# Design review: a minibinder against a DUF2505 domain protein

The target is a DUF2505 domain-containing protein from Myxococcia, shown here as a sequence that may be only one domain of it.

Target sequence: MKIEANARMPYPRSLVFSTYRDRLPKLVPFLPNIKGIEVLSRQDEPELGQTRLVNRWHAKGDIPKVAQKILKPEMLAWDDHASWDERAWTVDWRIETKMFTESVRCHGHNVYLEDGEGTLLQIRGELEVNLAGIPGVPRFLAGSIAPAVERFIVALLTPNLTSVAKGLEAFLRAEGEAEARSGA

The starting design is a 67-residue minibinder of strands followed by one long helix, a short loop and a last strand.

Starting binder sequence: MEVELEYSKDDKYYTLKFTAKNDDGEIIETLTFKAKKDDDNSSGFNIVLYVLYLIAAFVLVKKFKFR

Predicted structure:
């Protein structure tokens, strides 16, 4: 199932790109339902303008009681494996879930474009679910249900991706206001 | 965004329904399953668990509701 979203931010492309790449954990107060973001690894290749990052996102997650025996809060996390290309203003990303890892494939390619004095972020990805690996799911149901699950999850993700861009904008605005006060 | 999980049953089936709503209360999408009551595989519960995990791990949801 394809993932497509666009977000516009009234800040220069270099600032938007570097903020997302280098300062992601600082955005957490501006991101709904995120407890924290850990940088698990960072590998720079400055001669190529490339950075490989693995970030662990920890969701707050308000788990329904019916699932609490199995879904613990620690499992509400994912690892974002991202390859940032500063020369191309792109990022290739792949999500690794803590549970059902082999039953979920989610990856994509984002492009940061100049938009006047601002930035247009183009998000393009794909979600693929495989229910056949889940215990107790009959094979004949796995193929018939997977598209509906993909459609449901992608429909929820699209506005969330815009929300993250709004969080980045709010972070930059708050930082600019704090600097103006201290410059007095 | 808010996600509701509804559970209902009749003589033969459990019906499980997820409903996603935006901040204005409008339904964005629904997902519905039926599972047989005497199904030894417990397939309905495992699918619900899988979908709940995907929502909780990928989606920035303000609130889950269970009925």
């Amino acid at each position: 199932m394809k993932i497509e979203a666009n977000a516009r931010m009234p800040y220069p492309r270099s600032l938007v790109f570097s903020t997302y790449r280098d300062r992601l954990p600082k955005l957490v107060p501006f991101l709904p339902n995120i407890k924290g973001i850990e940088v698990l690894s960072r590998q720079d290749e400055p001669e190529l303008g490339q950075t490989r990052l693995v970030n662990r996102w920890h969701a707050k997650g308000d788990i329904p009681k019916v699932a609490q025996k199995i879904l613990k809060p620690e499992m509400l996390a994912w690892d974002d494996h991202a390859s940032w290309d500063e020369r191309a203003w792109t990022v290739d990303w792949r999500i690794e879930t803590k549970m059902f890892t082999e039953s979920v494939r989610c990856h994509g390619h984002n492009v940061y474009l100049e938009d006047g004095e601002g930035t247009l972020l183009q998000i393009r990805g794909e979600l693929e679910v495989n229910l056949a690996g889940i215990p107790g799911v009959p094979r004949f149901l796995a193929g018939s249900i997977a598209p509906a699950v993909e459609r449901f999850i992608v429909a929820l993700l699209t506005p969330n991706l815009t929300s993250v861009a709004k969080g980045l904008e709010a972070f930059l605005r708050a930082e600019g206001e704090a600097e103006a006060r201290s410059g007095a | 965004m808010e996600v509701e999980l509804e559970y209902s049953k009749d003589d033969k089936y459990y019906t499980l329904k997820f409903t996603a709503k935006n901040d204005d209360g409008e339904i964005i999408e629904t997902l519905t399953f039926k599972a047989k009551k005497d199904d030894d595989n417990s397939s309905g519960f495992n699918i619900v668990l899988y979908v709940l995990y995907l929502i909780a791990a990928f989606v920035l949801v303000k609130k889950f509701k269970f009925r």

In its modelled pose, the binder's helix supplied most of the interface. Y53 reached the target's L71, M75, L76, T97, M99 and F100, while Y50 sat among F100, S103, V104, V129, L131 and I134. On another side, the binder's strands and the end of its helix met the target helix that carries A148, V149, F152 and L156. There E29 of the binder also formed a salt bridge with the target's R151. F64 and F66, on the last strand, lay against D62, P64 and V66 of the target.

The structures and the outcomes below are all computed: each effect comes from a prediction model's score for the interface, and none has been tested in the laboratory. Each trial changed the best design so far, called the incumbent.

## Trial 1: V61P

Trial 1 replaced V61, in the loop after the binder's helix, with proline. The V61P change was predicted to be neutral for binding, and the starting design remained the incumbent. V61 had only grazed the target's N33, and P61 did the same. Nearby, the backbones of V59 and L60 picked up hydrogen bonds to N160 and N33, while M1, Y50 and I55 each lost a contact. With so little resting on this side chain, a small effect is unsurprising.

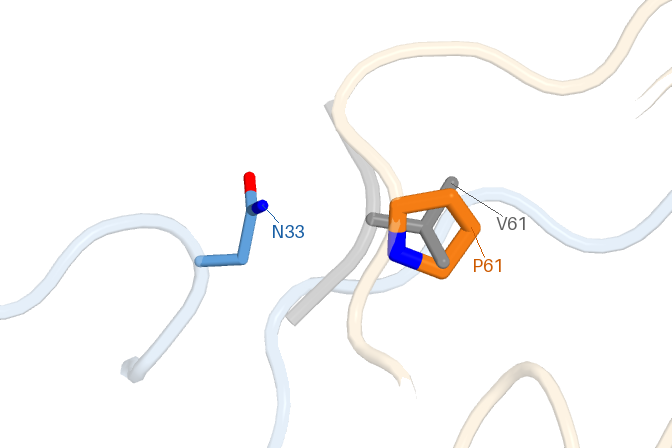
Close-up of V61P beside the target's N33, with the old side chain in gray, the new one in orange and the target in blue. Here and below, any dashes link polar atoms that lie close in one sampled model; the text goes by what most predictions agree on, which may be fewer bonds.

## Trial 2: L31I

Trial 2 exchanged L31, on the binder's third strand, for isoleucine. The L31I variant was thought to leave this binder less able to bind the target than the incumbent, which stayed in place. Leucine had rested against A148, V149 and F152 of the target, and isoleucine touched the same three. The contact list therefore does not explain the loss. The two side chains are equally greasy but branch differently, so a poorer fit is possible, though only an inference.

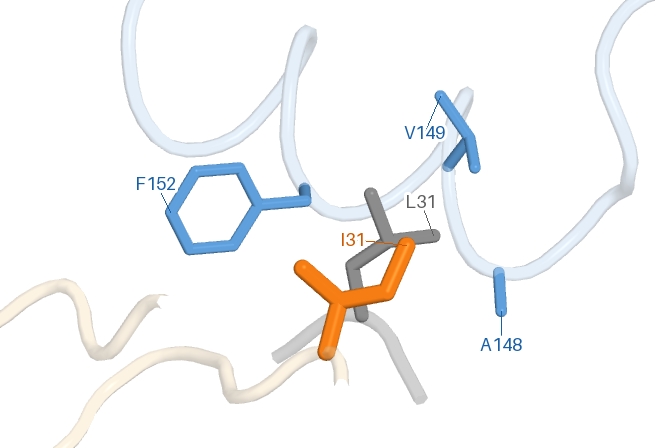
Close-up of L31I with the target's A148, V149 and F152.

## Trial 3: I55E

Trial 3 put glutamate in place of I55, on the binder's helix. For variant I55E on the binder, predicted affinity was greatly decreased relative to the incumbent, which was kept. I55 had been buried against F152 and L156 of the target. With E55 the model no longer settled on a confident placement, so no new contacts can be read. The likely reason is that a negative charge is poorly suited to a spot lined by phenylalanine and leucine.

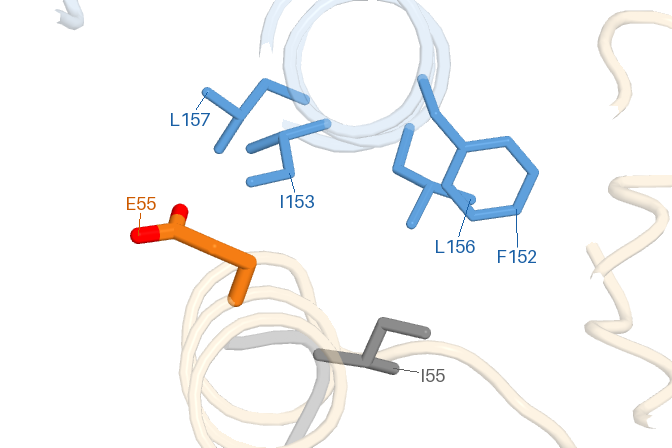
Close-up of I55E with the target's F152, I153, L156 and L157.

## Trial 4: I28A

Trial 4 shortened I28, on the binder's third strand, to alanine. Swapped into the incumbent, the I28A change was predicted to impair binding to the target severely, and it was not carried forward. I28 had made only light contact with the target's A155, and the variant gave no dependable pose. So slight a contact does not account for so large a drop. Lost greasy bulk may matter here in a way the interface contacts do not show.

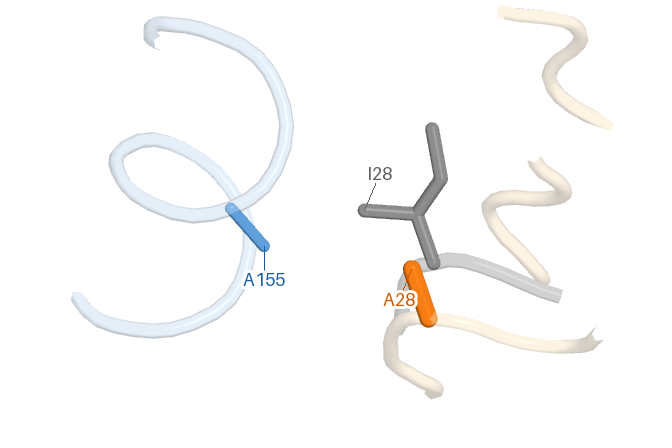
Close-up of I28A near the target's A155.

## Trial 5: L5E

Trial 5 changed L5, on the binder's first strand, to glutamate. In the L5E variant, the bond with the target was modelled as far weaker than in the incumbent, which stood. L5 had no lasting contact with the target, and the prediction with E5 was too uncertain to supply any. The interface therefore offers no explanation. A charge in place of a greasy side chain may have disturbed the binder itself, but nothing here confirms that.

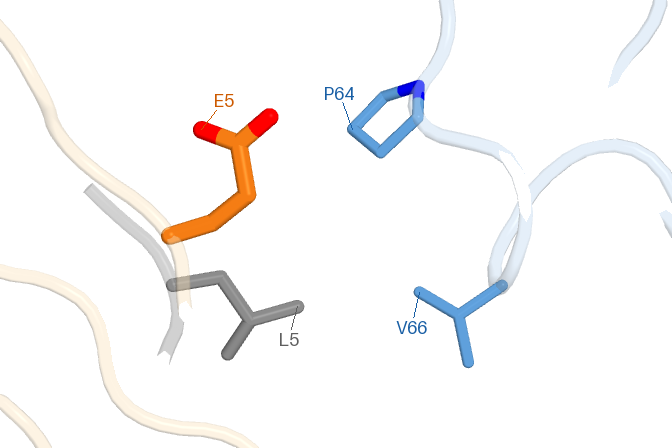
Close-up of L5E, with P64 and V66 of the target drawn.

## Trial 6: A56D

Trial 6 swapped A56, on the binder's helix, for aspartate. The A56D variant was expected to lose a great deal of affinity for the target, so the incumbent did not change. The small A56 had touched the target's L76. Once aspartate took its place, the model could not place the complex with confidence. Setting a negative charge near a leucine is a plausible cause, since aspartate gives up nonpolar contact without an evident partner in return.

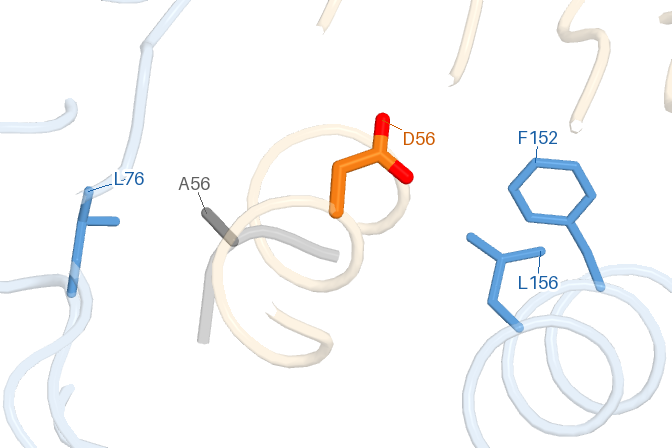
Close-up of A56D, laid onto the earlier design's pose, with the target's L76, F152 and L156.

## Trial 7: L49I and F64Y

Trial 7 made two substitutions together: L49 on the binder's helix became isoleucine, and F64 on its last strand became tyrosine. The L49I and F64Y changes were jointly predicted to hurt binding badly, and the incumbent was retained. L49 had been nestled against A67, I70 and L71 of the target, and F64 against D62 and P64. Neither new residue could be given reliable contacts, because the predicted pose was not trustworthy. Both substitutions are mild on paper, one altering shape and the other adding a hydroxyl, and the trial cannot say which did the damage.

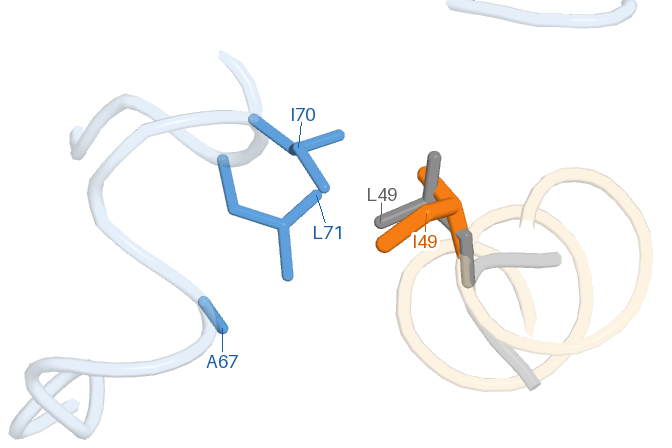
Close-up of L49I with the target's A67, I70 and L71.

## Trial 8: E29D and L60S

Trial 8 also paired two substitutions: E29 on the binder's third strand was shortened to aspartate, and L60 in the loop after the helix became serine. The E29D and L60S variant was thought to leave this binder less able to bind the target than the incumbent, which held its place. D29 preserved the salt bridge to the target's R151 and still met F152 and A155. S60 kept only P32, where L60 had also reached I34 and N160 and made a backbone hydrogen bond to N160. The whole pose moved as well, and the binder's N46 lost its hydrogen bond to the backbone of P135. Serine's smaller, more polar side chain may have contributed, but the two effects cannot be separated.

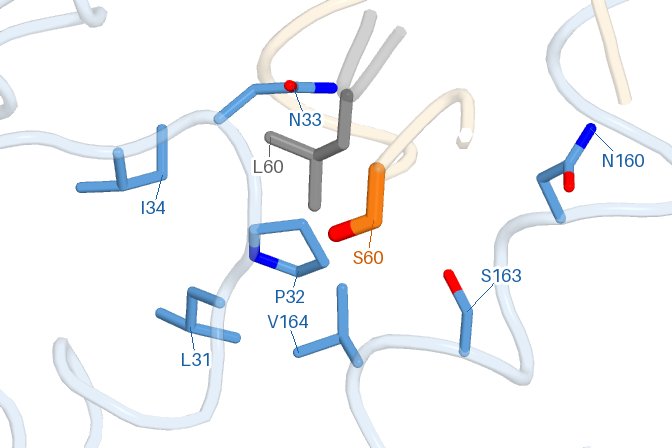
Close-up of L60S with the target's P32, N33, I34 and N160 among the residues drawn.

## Trial 9: T19V

Trial 9 turned T19, on the binder's second strand, into valine. For variant T19V on the binder, predicted affinity was matched to that of the incumbent, which was left unchanged. Threonine had only brushed the target's F152, and valine did no more. The two side chains are similar in size, and trading a hydroxyl for a methyl group appears to matter little at the edge of the interface.

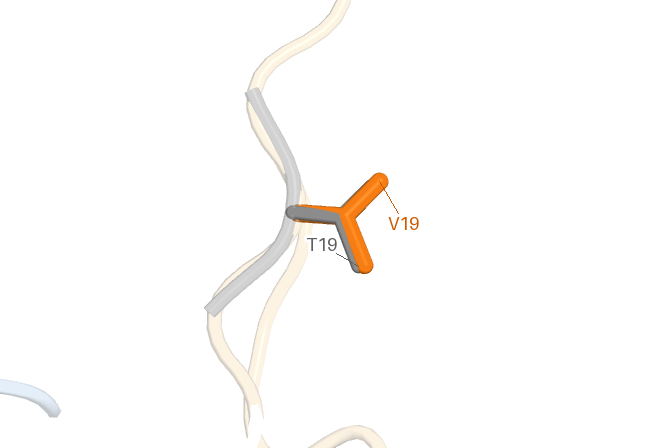
Close-up of T19V, where no target residue is close enough to be drawn.

## Trial 10: M1N

Trial 10 replaced M1, at the start of the binder's first strand, with asparagine. Swapped into the incumbent, the M1N change was not predicted to alter binding to the target, and the incumbent remained. The contacts, though, changed in kind. M1 had leaned on L156 and P159, whereas N1 formed hydrogen bonds to the backbone of L156 and to N160. Elsewhere, I55 lost L156 and F58 lost T97 and V104. New polar contacts may have offset lost greasy ones, leaving no net gain.

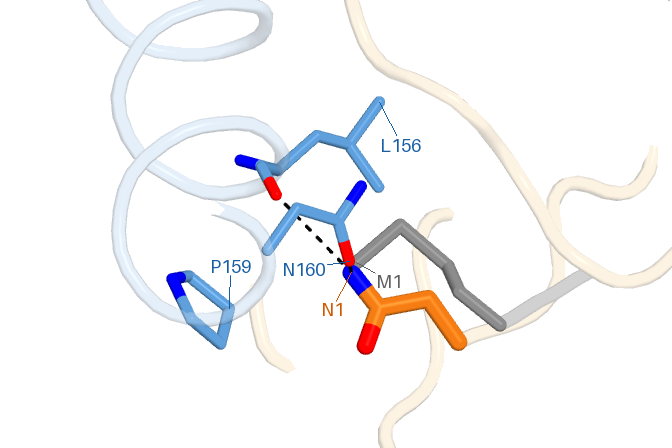
Close-up of M1N with the target's L156, P159 and N160.

## Trial 11: V3L and K62H

Trial 11 combined V3L, on the binder's first strand, with K62H, in the loop beyond its helix. In the V3L and K62H variant, the bond with the target was predicted to be about as strong as in the incumbent, which was not replaced. V3 had skimmed F152 and L156, and the longer L3 settled against F152. K62 had no lasting partner, and H62 came only marginally near N33. Meanwhile the binder's F66 lost its contact with V66. The pair was neutral as a whole, which does not prove that each substitution was neutral alone.

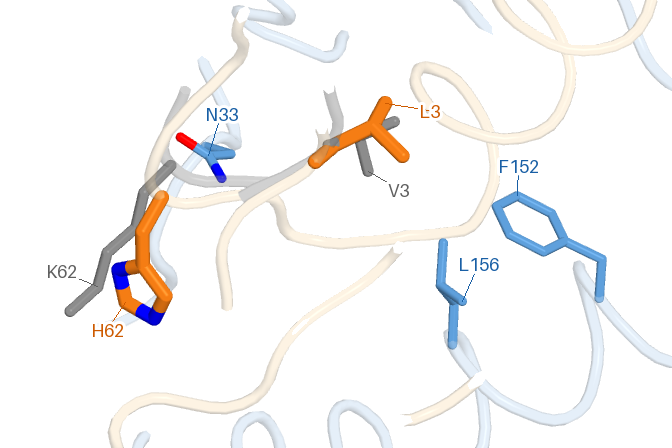
Close-up of V3L and K62H with the target's N33, F152 and L156.

## Trial 12: N46S

Trial 12 changed N46, on the binder's helix, to serine. The N46S variant was expected to lose much of its affinity for the target, and the incumbent carried on. The side chain of N46 had formed a hydrogen bond to the backbone of the target's P135. For S46 no trustworthy arrangement emerged. Serine is polar too, but shorter, so it may be unable to make the same reach.

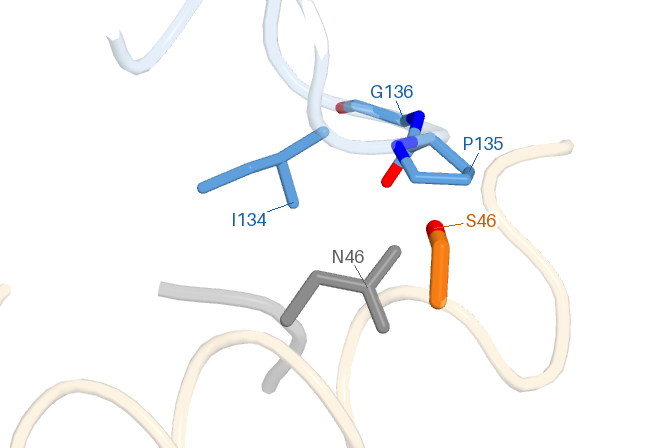
Close-up of N46S, laid onto the earlier design's pose, with the target's I134, P135 and G136.

## Trial 13: L31K

Trial 13 returned to L31, on the binder's third strand, and introduced lysine. The L31K change was predicted to hurt binding heavily, and the incumbent was kept. L31 had lain against A148, V149 and F152, and with K31 the model lost its confident fit. A positive charge facing three nonpolar residues is the probable difficulty. The drop was larger than the one predicted for isoleucine at this position, which at least stayed greasy.

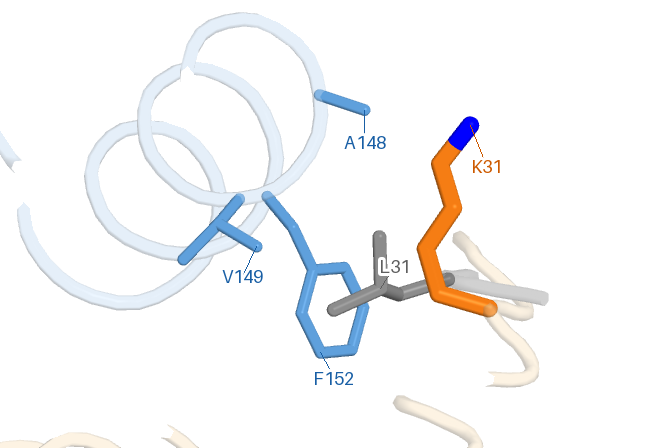
Close-up of L31K with the target's A148, V149 and F152.

## Trial 14: L60P

Trial 14 placed proline at L60, in the loop after the binder's helix. The L60P variant was thought to leave this binder better able to bind the target, and it became the new incumbent. L60 had touched P32, I34 and N160 and made a backbone hydrogen bond to N160. P60 met P32, N33 and N160, without that hydrogen bond, and M1 lost its contact with P159. By count of partners nothing was won, so the contacts do not explain the gain. Proline's stiffness may help hold the loop, but this is a tentative reading.

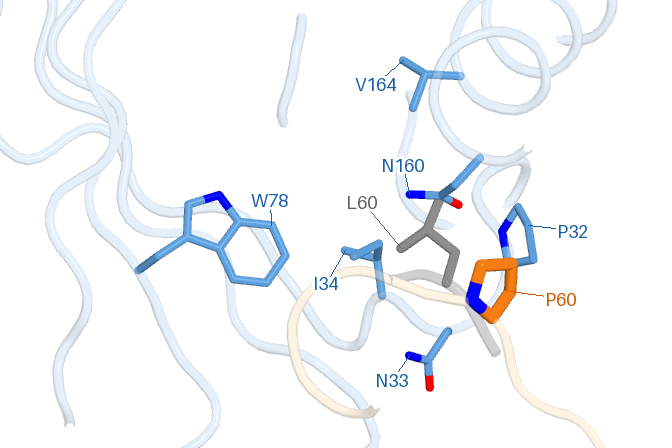
Close-up of L60P with the target's P32, N33, I34 and N160 among the residues drawn.

## Trial 15: F64R

Trial 15 substituted arginine for F64, on the binder's last strand. For variant F64R on the binder, predicted affinity was decreased relative to the incumbent, so the L60P design stayed. F64 had covered D62 and P64 of the target, while R64 made only a faint contact with D62. Arginine's charge is opposite to that of D62, yet this weak approach probably did not repay the loss of the aromatic ring's contact with P64.

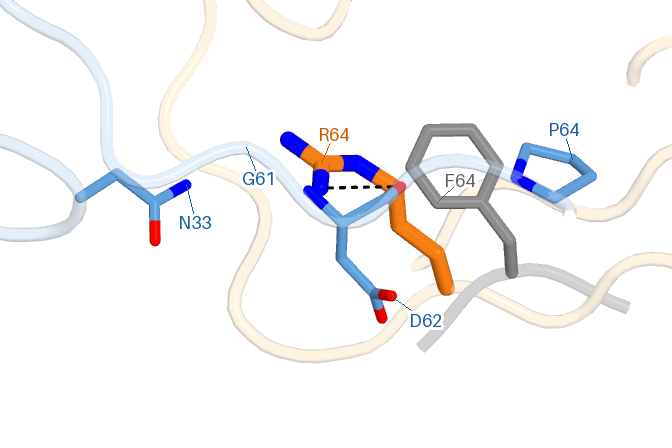
Close-up of F64R with the target's N33, G61, D62 and P64.

## Trial 16: L52R and V59D

Trial 16 joined L52R, on the binder's helix, with V59D, in the loop just after it. Swapped into the incumbent, the L52R and V59D changes were together predicted to impair binding to the target drastically, and neither was carried forward. L52 had sat against P64. V59 had touched L156, and its backbone had formed a hydrogen bond to N33. No believable pose came back for the pair. Two charges replaced two greasy side chains beside nonpolar target residues, a likely problem, although the share owed to each is unknown.

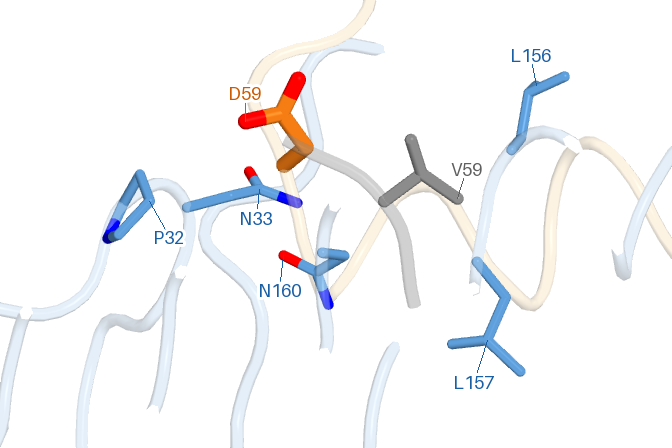
Close-up of V59D, laid onto the earlier design's pose, with the target's P32, N33, L156, L157 and N160.

## Trial 17: Y50L

Trial 17 exchanged Y50, on the binder's helix, for leucine. In the Y50L variant, the bond with the target was predicted to be stronger than in the incumbent, and this design took over. Y50 had touched F100, S103, V129, L131 and I134, and its side chain had made a hydrogen bond to the backbone of S103. L50 retained only F100. In exchange, the binder's S43 gained a hydrogen bond to the backbone of G136, and N46 came up against I134. A wholly nonpolar side chain may suit this mostly greasy patch better, but the shorter contact list at position 50 does not itself show why.

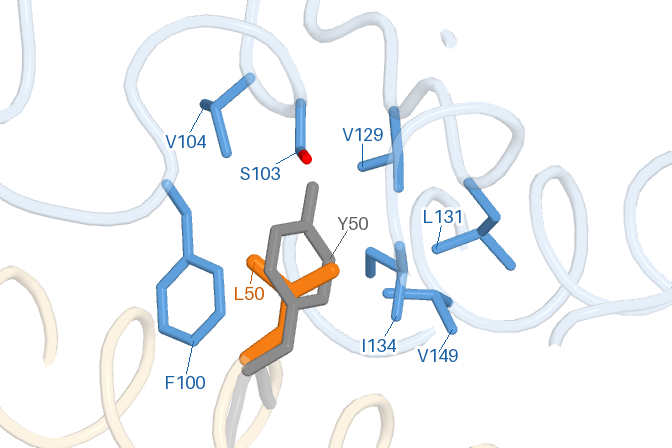
Close-up of Y50L with the target's F100, S103, V129, L131 and I134 among the residues drawn.

## Trial 18: A56Y and A57L

Trial 18 enlarged two neighbors on the binder's helix, turning A56 into tyrosine and A57 into leucine. The A56Y and A57L variant was expected to gain affinity for the target, and it replaced the incumbent. A56 had touched L76 and A57 had touched W78, each also with a backbone hydrogen bond to N33. Y56 instead reached G61, D62 and P64, while L57 spread over L76, A77, W78 and T97. S43 lost its hydrogen bond to G136, and F58 lost T97. The added nonpolar surface probably outweighed these losses, though the trial cannot divide the credit between the two.

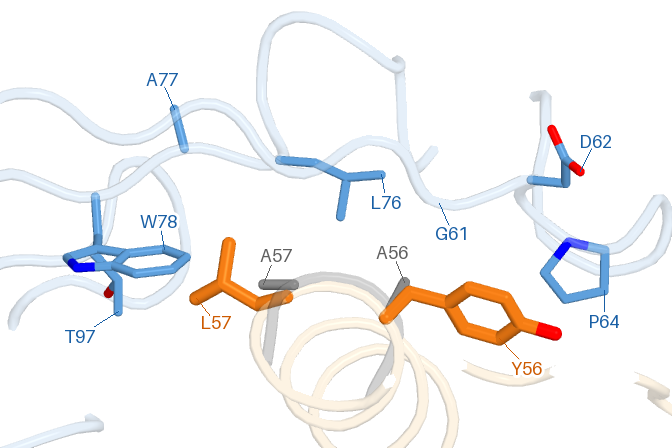
Close-up of A56Y and A57L with the target's G61, D62, P64, L76, A77, W78 and T97.

## The final design

The design from trial 18 was the overall best. It carries L60P, Y50L, A56Y and A57L, and its binding was predicted to be far stronger than that of the starting design.

Final binder sequence: MEVELEYSKDDKYYTLKFTAKNDDGEIIETLTFKAKKDDDNSSGFNIVLLVLYLIYLFVPVKKFKFR

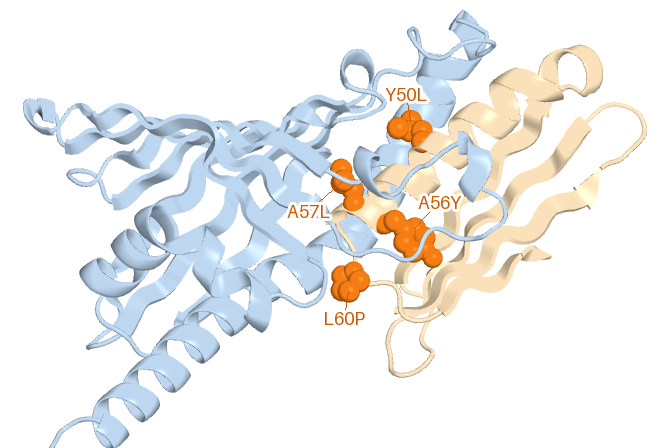
The whole final complex, with the target in pale blue, the binder in pale orange and the side chains that differ from the start as orange spheres.

## What this target wants from a binder

The predictions favor a binder whose helix presents a broad greasy face. Position 55 should stay nonpolar against the target's F152 and L156, since glutamate there was predicted to be very costly. Leucine was preferred to tyrosine at 50. Larger side chains at 56 and 57 were favored as a pair, whereas aspartate at 56 was strongly disfavored. Y53 has the richest set of contacts in the final model, but it was never varied, so its importance is presumed rather than tested.

On the third strand, position 31 favors leucine over isoleucine, and both over lysine, against A148, V149 and F152. Position 28 appears to need more bulk than alanine provides. Position 46 favors asparagine, whose side chain bonds to the backbone of P135, over serine. At 64, phenylalanine was favored over arginine beside P64. In the loop, proline was favored over leucine at 60.

The main thing to avoid is a charge where the binder meets nonpolar target residues. L5E adds a warning that a position without lasting target contact can still be sensitive. Positions 1, 19 and 61 tolerated the single changes tried, so they offer some freedom but showed no gain. The evidence on L49I, F64Y, E29D, L60S, L52R and V59D comes only from pairs, and testing each alone would show which of them matter.